The target is a type II toxin-antitoxin system HicA family toxin from Rhodocyclales.

Target sequence: MSNKAKQVARLRSLPADFTWDEATRLLKLCGFEQLKSKGGSGRKFRHGSGVKFFAHEPHPEPILKKYALEDLIEALQNAGEIE

Starting binder sequence: MNEELLLKGLAFVSSLIPQGEEVYVSGDPKVKELIKKAKNFYFDVDERGELDVREGERFLEELRREYGIDSILERYPSVRRAYEAFKRLIEENQ

In silico complex, binder last:
């Protein structure tokens, strides 16, 4: 099982400890490019297909909440990177 | 001048999104759509680097009319403060 496939399986389990670093690595593995941000905690990503993904970088803990994980899964599906 | 409107608009939406996501625990489809619209607005405005007064006005009107943002504003003072700052700039630039 590839590293991408292992990370996707972990994401789909909606774990309580999924970190921002894990999310950004998975987005990069799935062909998303992080775009420059002008301010705040908002972070922008774009896939080669044109699919956009936006999330707040979590603080003080670097842990993404369930709704952010669900949104990430949807973005990866829309980009055709996962089923 | 336009820079201040841009920054206040982004600040408002940035404060709104996490609180909307916190409220989404109930699974309300209207809250989910509110979050999507807010994220798209932030993304496009930040990429463009500019915010039109009329665009800002239409966005606020849509949030209030269609998504019941008032309950979020009442519950979360930090969101309300950002909302009021942004709204005031829109009104001043008309």

All structures and binding effects here are computed by a model rather than measured.

## Variant 1

Problem: How does the starting binder respond to P18→A + E21→I in helix 1 + K36→N in helix 2?

Solution: Computed binding goes up, and this becomes the working design. I21 rests on target Y67 as E21 did, and binder V25 joins it. A18 only grazes target H56, where proline packed, and N36 loses the salt bridge to target E74. Better nonpolar packing or a more regular helix may outweigh these losses, but no substitution is isolated.

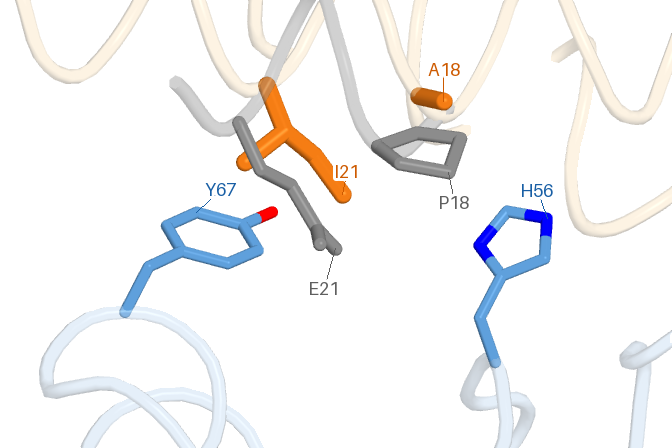
E21→I and P18→A beside target Y67 and H56, with old side chains gray, new ones orange and target residues blue. These views use one predicted model apiece and draw its polar contacts as dashes; only those that persist from model to model count as bonds in the text.

## Variant 2

Problem: What does F43→N do in helix 2?

Solution: Computed binding drops sharply, and the model cannot place the binder reliably. F43 lay against target L35, K44, F45, R46 and K52. Small, polar asparagine probably cannot cover this patch, which includes the long carbon stems of charged residues.

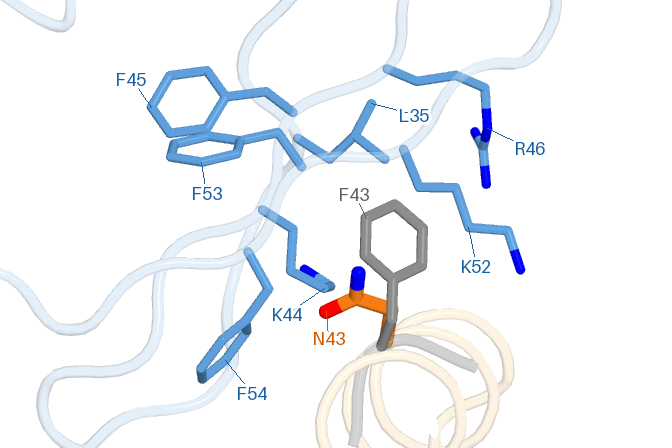
F43→N, overlaid on the earlier pose, near target L35, K44, F45, R46 and K52.

## Variant 3

Problem: How does I21→E + F43→W + R54→K fare?

Solution: Computed binding is about unchanged, so the working design stays. W43 trades target R46 for F54, E21 still meets target Y67, and binder position 54, in helix 3, stays off the interface. Small gains and losses may cancel.

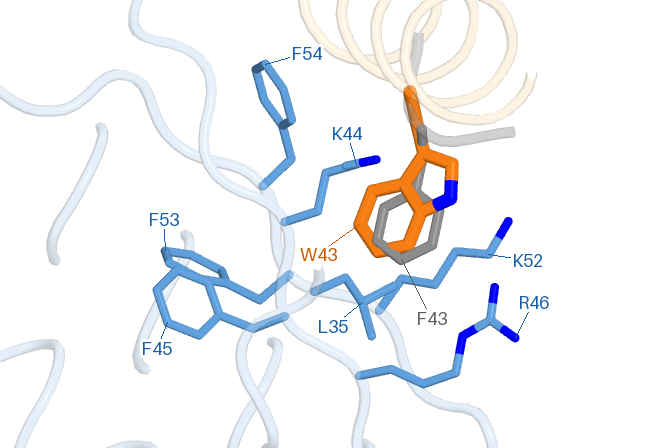
F43→W near target L35, K44, R46, K52 and F54.

## Variant 4

Problem: What follows from E3→A + I21→T + Y42→T?

Solution: The variant badly underperforms in silico, with no dependable pose. E3 had no lasting contact, and I21 touched target Y67. Y42, in helix 2, packed on target G42 and F54 and hydrogen-bonded to the G39 backbone. Threonine's short reach there is a plausible cause, though the other substitutions may contribute.

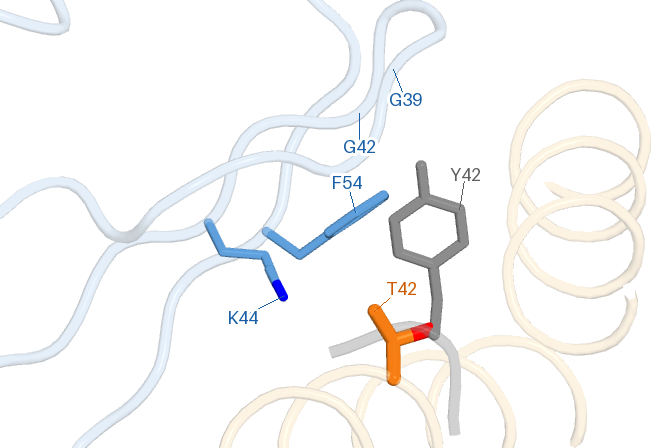
Y42→T near target G39, G42, K44 and F54.

## Variant 5

Problem: What does F43→W do alone?

Solution: It is predicted to bind more tightly and becomes the working design. W43 keeps target L35, K44 and K52, leaves F45 and R46, and reaches F54, so the larger ring seems to suit the patch. Binder E22 also gains a salt bridge to target K65, and Y42 a hydrogen bond to the target's G42 backbone. The accompanying substitutions apparently masked this benefit in variant 3.

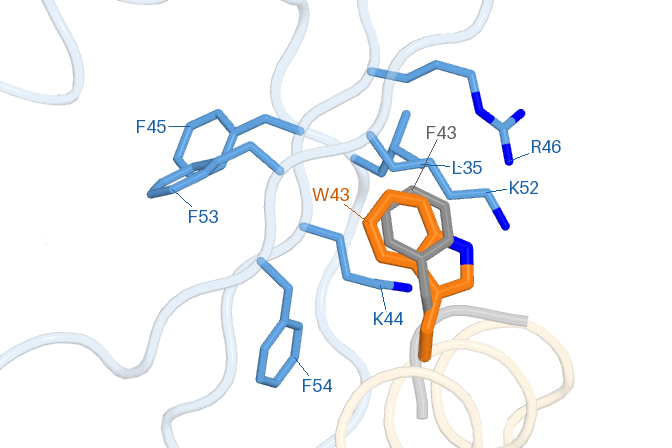
F43→W among target L35, K44, F45, K52 and F54.

## Variant 6

Problem: What is the effect of Y42→D?

Solution: Computed binding falls steeply, leaving the pose uncertain. Y42 hydrogen-bonded to the backbone of target G39, S41 and G42 and packed on G42 and F54. Aspartate is probably too short for those bonds, and puts a charge where a ring lay.

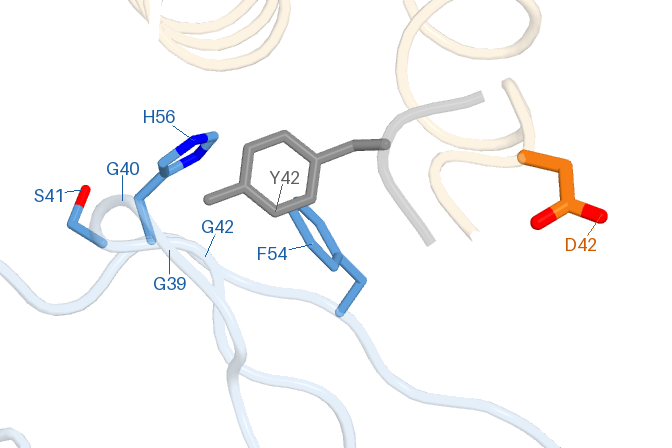
Y42→D, overlaid on the earlier pose, near target G39, S41, G42 and F54.

## Variant 7

Problem: How does L7→W + K39→R + Y42→F compare?

Solution: It is predicted to bind far more weakly. W7, in helix 1, only brushes the target, and R39 keeps lysine's packing on target F54 and salt bridge to D71. F42 still packs but loses tyrosine's hydrogen bonds, while binder S14 and I17 leave target H56. The missing hydroxyl is a likely contributor, though not isolated here.

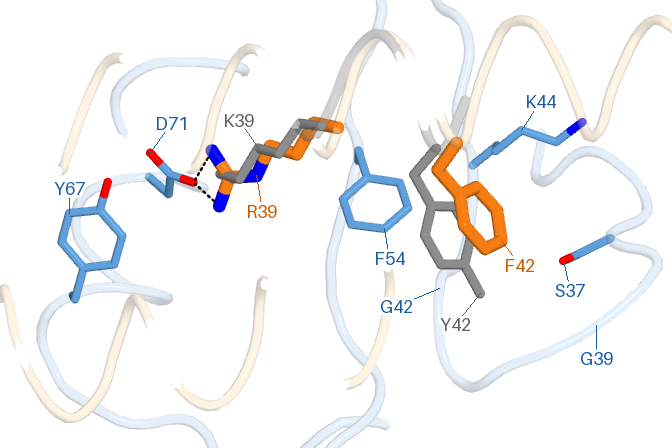
Y42→F and K39→R near target G39, G42, F54 and D71.

## Variant 8

Problem: What happens with W43→Y?

Solution: Computed binding goes down by a large margin. Y43 keeps target K44 and K52 and gains packing and a backbone hydrogen bond at F45, but loses L35 and F54. Since phenylalanine and tryptophan both reach L35, nonpolar coverage there may matter more than an added polar bond.

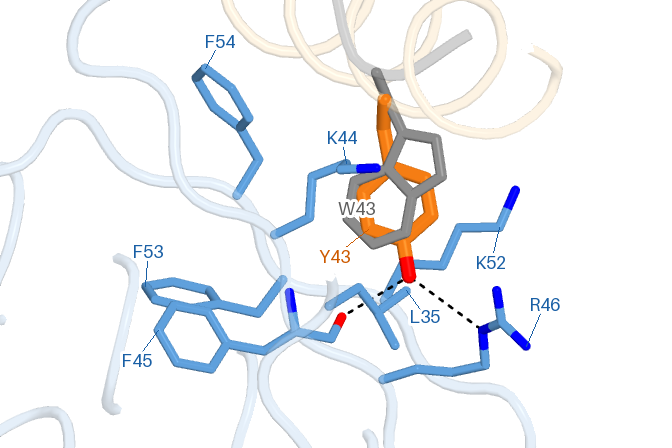
W43→Y near target L35, K44, F45, K52 and F54.

## Variant 9

Problem: What comes of E22→Y + K32→R + Y42→V?

Solution: It underperforms heavily in silico, and no trustworthy pose emerges. E22→Y removes the charge that paired with target K65, while K32 had only skimmed target E74. Valine offers neither the ring nor the hydroxyl of Y42, which fits earlier results at that position, although the blame cannot be divided.

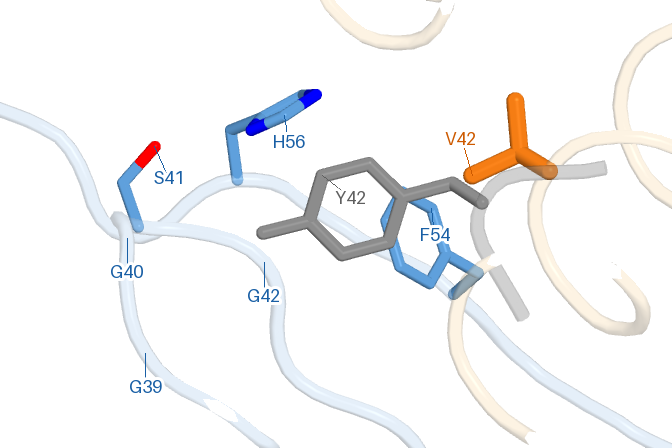
Y42→V near target G39, S41, G42 and F54.

## Variant 10

Problem: What does L10→F do in helix 1?

Solution: Computed binding holds about level, and leucine stays. Both side chains rest on target G39, so extra bulk seems to find little more to grip on this loop.

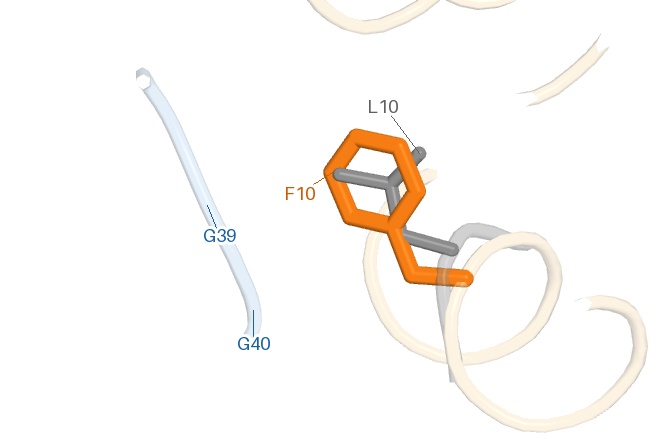
L10→F beside target G39 and G40.

## Variant 11

Problem: How does A18→I fare?

Solution: It outperforms the working design in silico and replaces it. Alanine had no lasting contact, whereas isoleucine packs against target H56. The larger nonpolar side chain probably fills a gap beside the histidine ring.

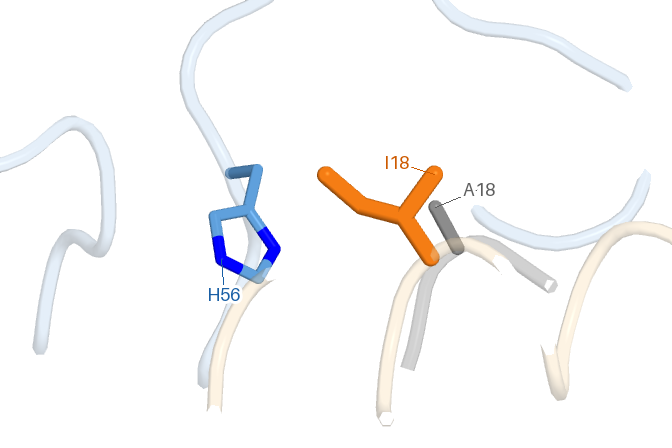
A18→I beside target H56.

## Variant 12

Problem: What is the effect of Y42→M?

Solution: The variant is predicted to bind more weakly. Methionine still reaches target F54, but loses the packing on G42 and the hydrogen bonds to the G39 and G42 backbone. A long, flexible chain seems to do only part of tyrosine's job.

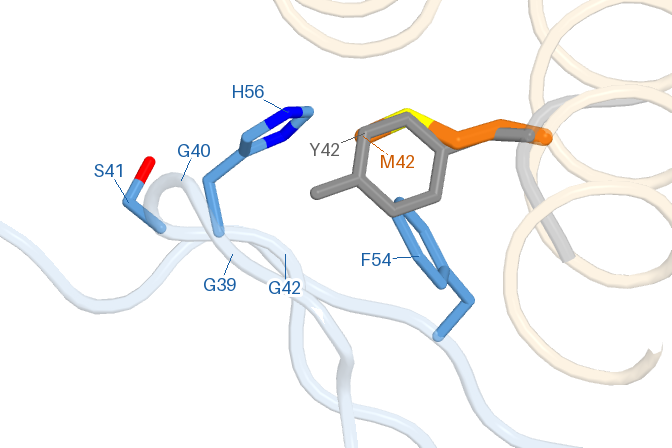
Y42→M near target G39, G42 and F54.

## Variant 13

Problem: What does Y42→F do alone?

Solution: Computed binding goes down sharply. The ring packs on target G39, G42 and F54, but the backbone hydrogen bonds vanish. Only the hydroxyl has been removed, so it appears crucial, perhaps because it satisfies otherwise buried backbone groups. The contacts do not explain why methionine loses less.

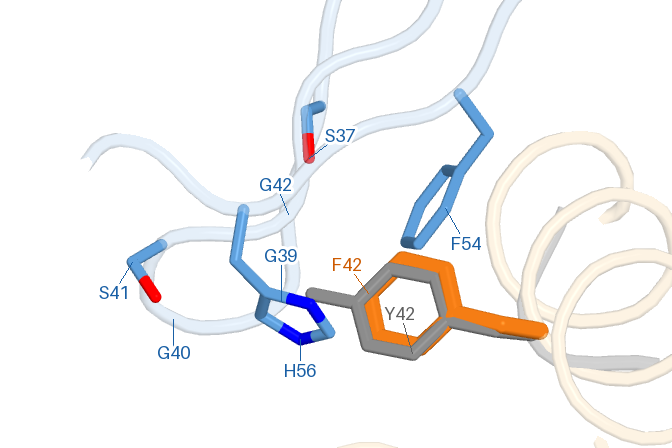
Y42→F near target G39, G42 and F54.

## Variant 14

Problem: What follows from I21→E alone?

Solution: Computed binding hardly moves, so I21 stays. Either residue lies against target Y67, suggesting that glutamate's carbon stem serves about as well as isoleucine.

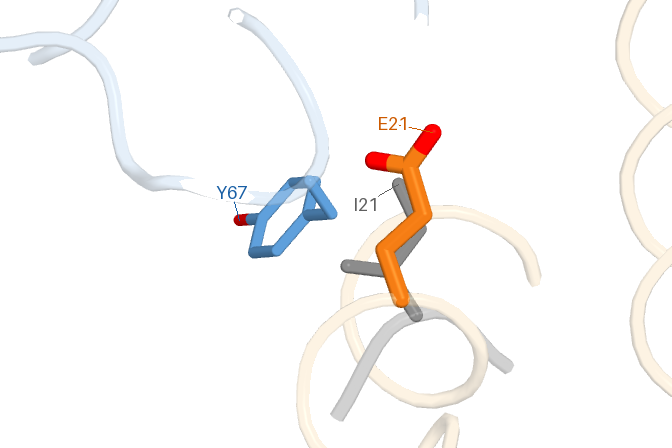
I21→E beside target Y67.

## Variant 15

Problem: What does S15→A do in helix 1?

Solution: The variant performs about the same in silico and is not kept. Neither residue makes lasting contact with the target, which probably explains the indifference.

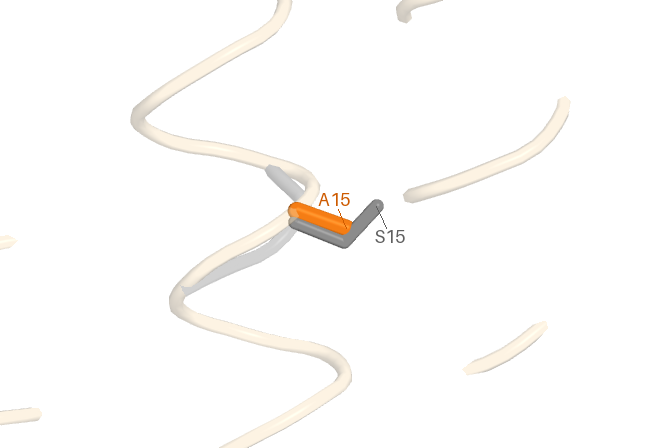
S15→A, with no target residue near enough to draw.

## Variant 16

Problem: How does L10→K + I21→E + P29→E compare?

Solution: It is predicted to bind more tightly and becomes the working design. L10 had no lasting contact in the preceding design, whereas K10 hydrogen-bonds to the backbone of target K38 and G39. E21 keeps target Y67, and position 29, in helix 2, stays off the interface. Since I21→E alone was neutral, lysine's amine meeting the loop's carbonyls is a plausible explanation, but P29→E may contribute.

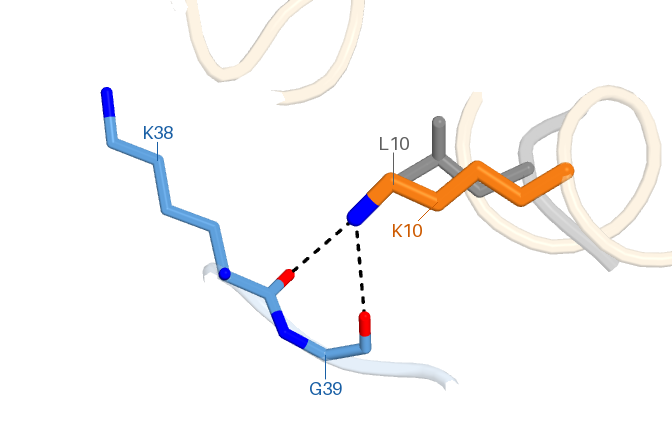
L10→K beside target K38 and G39.

## Variant 17

Problem: What happens with I17→A in helix 1?

Solution: Computed binding stays much the same, and I17 is retained. Alanine only grazes target H56, where isoleucine packed. That contact seems dispensable, perhaps because binder S14 and I18 also cover the histidine.

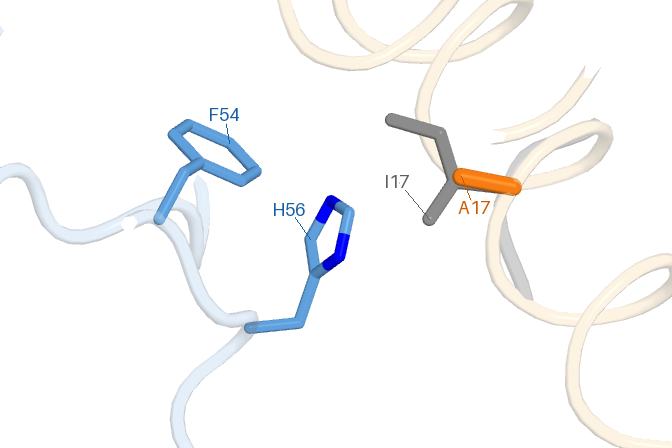
I17→A near target F54 and H56.

## What the predictions favor

The best design is variant 16, predicted to bind far more tightly than the start, with a confidently modelled interface. Its net substitutions are L10→K + P18→I + P29→E + K36→N + F43→W.

Final binder sequence: MNEELLLKGKAFVSSLIIQGEEVYVSGDEKVKELINKAKNFYWDVDERGELDVREGERFLEELRREYGIDSILERYPSVRRAYEAFKRLIEENQ

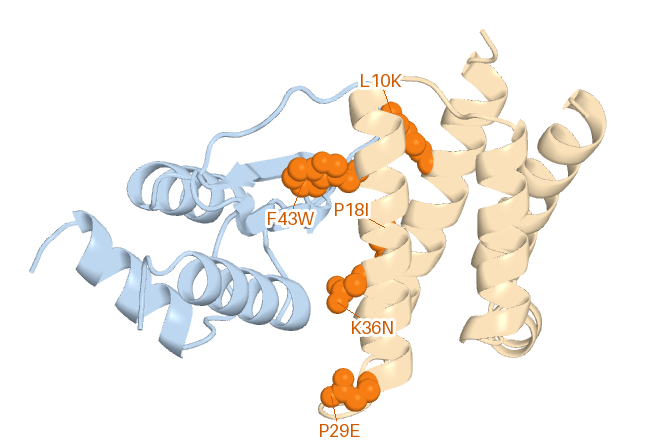
The final complex, with the target pale blue, the binder pale orange and side chains that differ from the start as orange spheres.

The predictions favor neighboring aromatics on binder helix 2. Position 42 needs tyrosine, with its ring on target G42 and F54 and its hydroxyl at the glycine-rich backbone. Position 43 does best with tryptophan, spanning target L35, K44, F45, K52 and F54.

On helix 1, they favor nonpolar isoleucine at 18 against target H56 and, less certainly, lysine at 10 for the target's K38 and G39 backbone. Binder positions 15, 17 and 21 tolerate the substitutions tried.

Salt bridges surround this core: binder E22 with target K65, K32 with E74, K39 with D71, and D46 and E47 with K44. None is tested in isolation.

The predictions argue against replacing binder Y42, even with phenylalanine, and against polar asparagine or tyrosine at 43.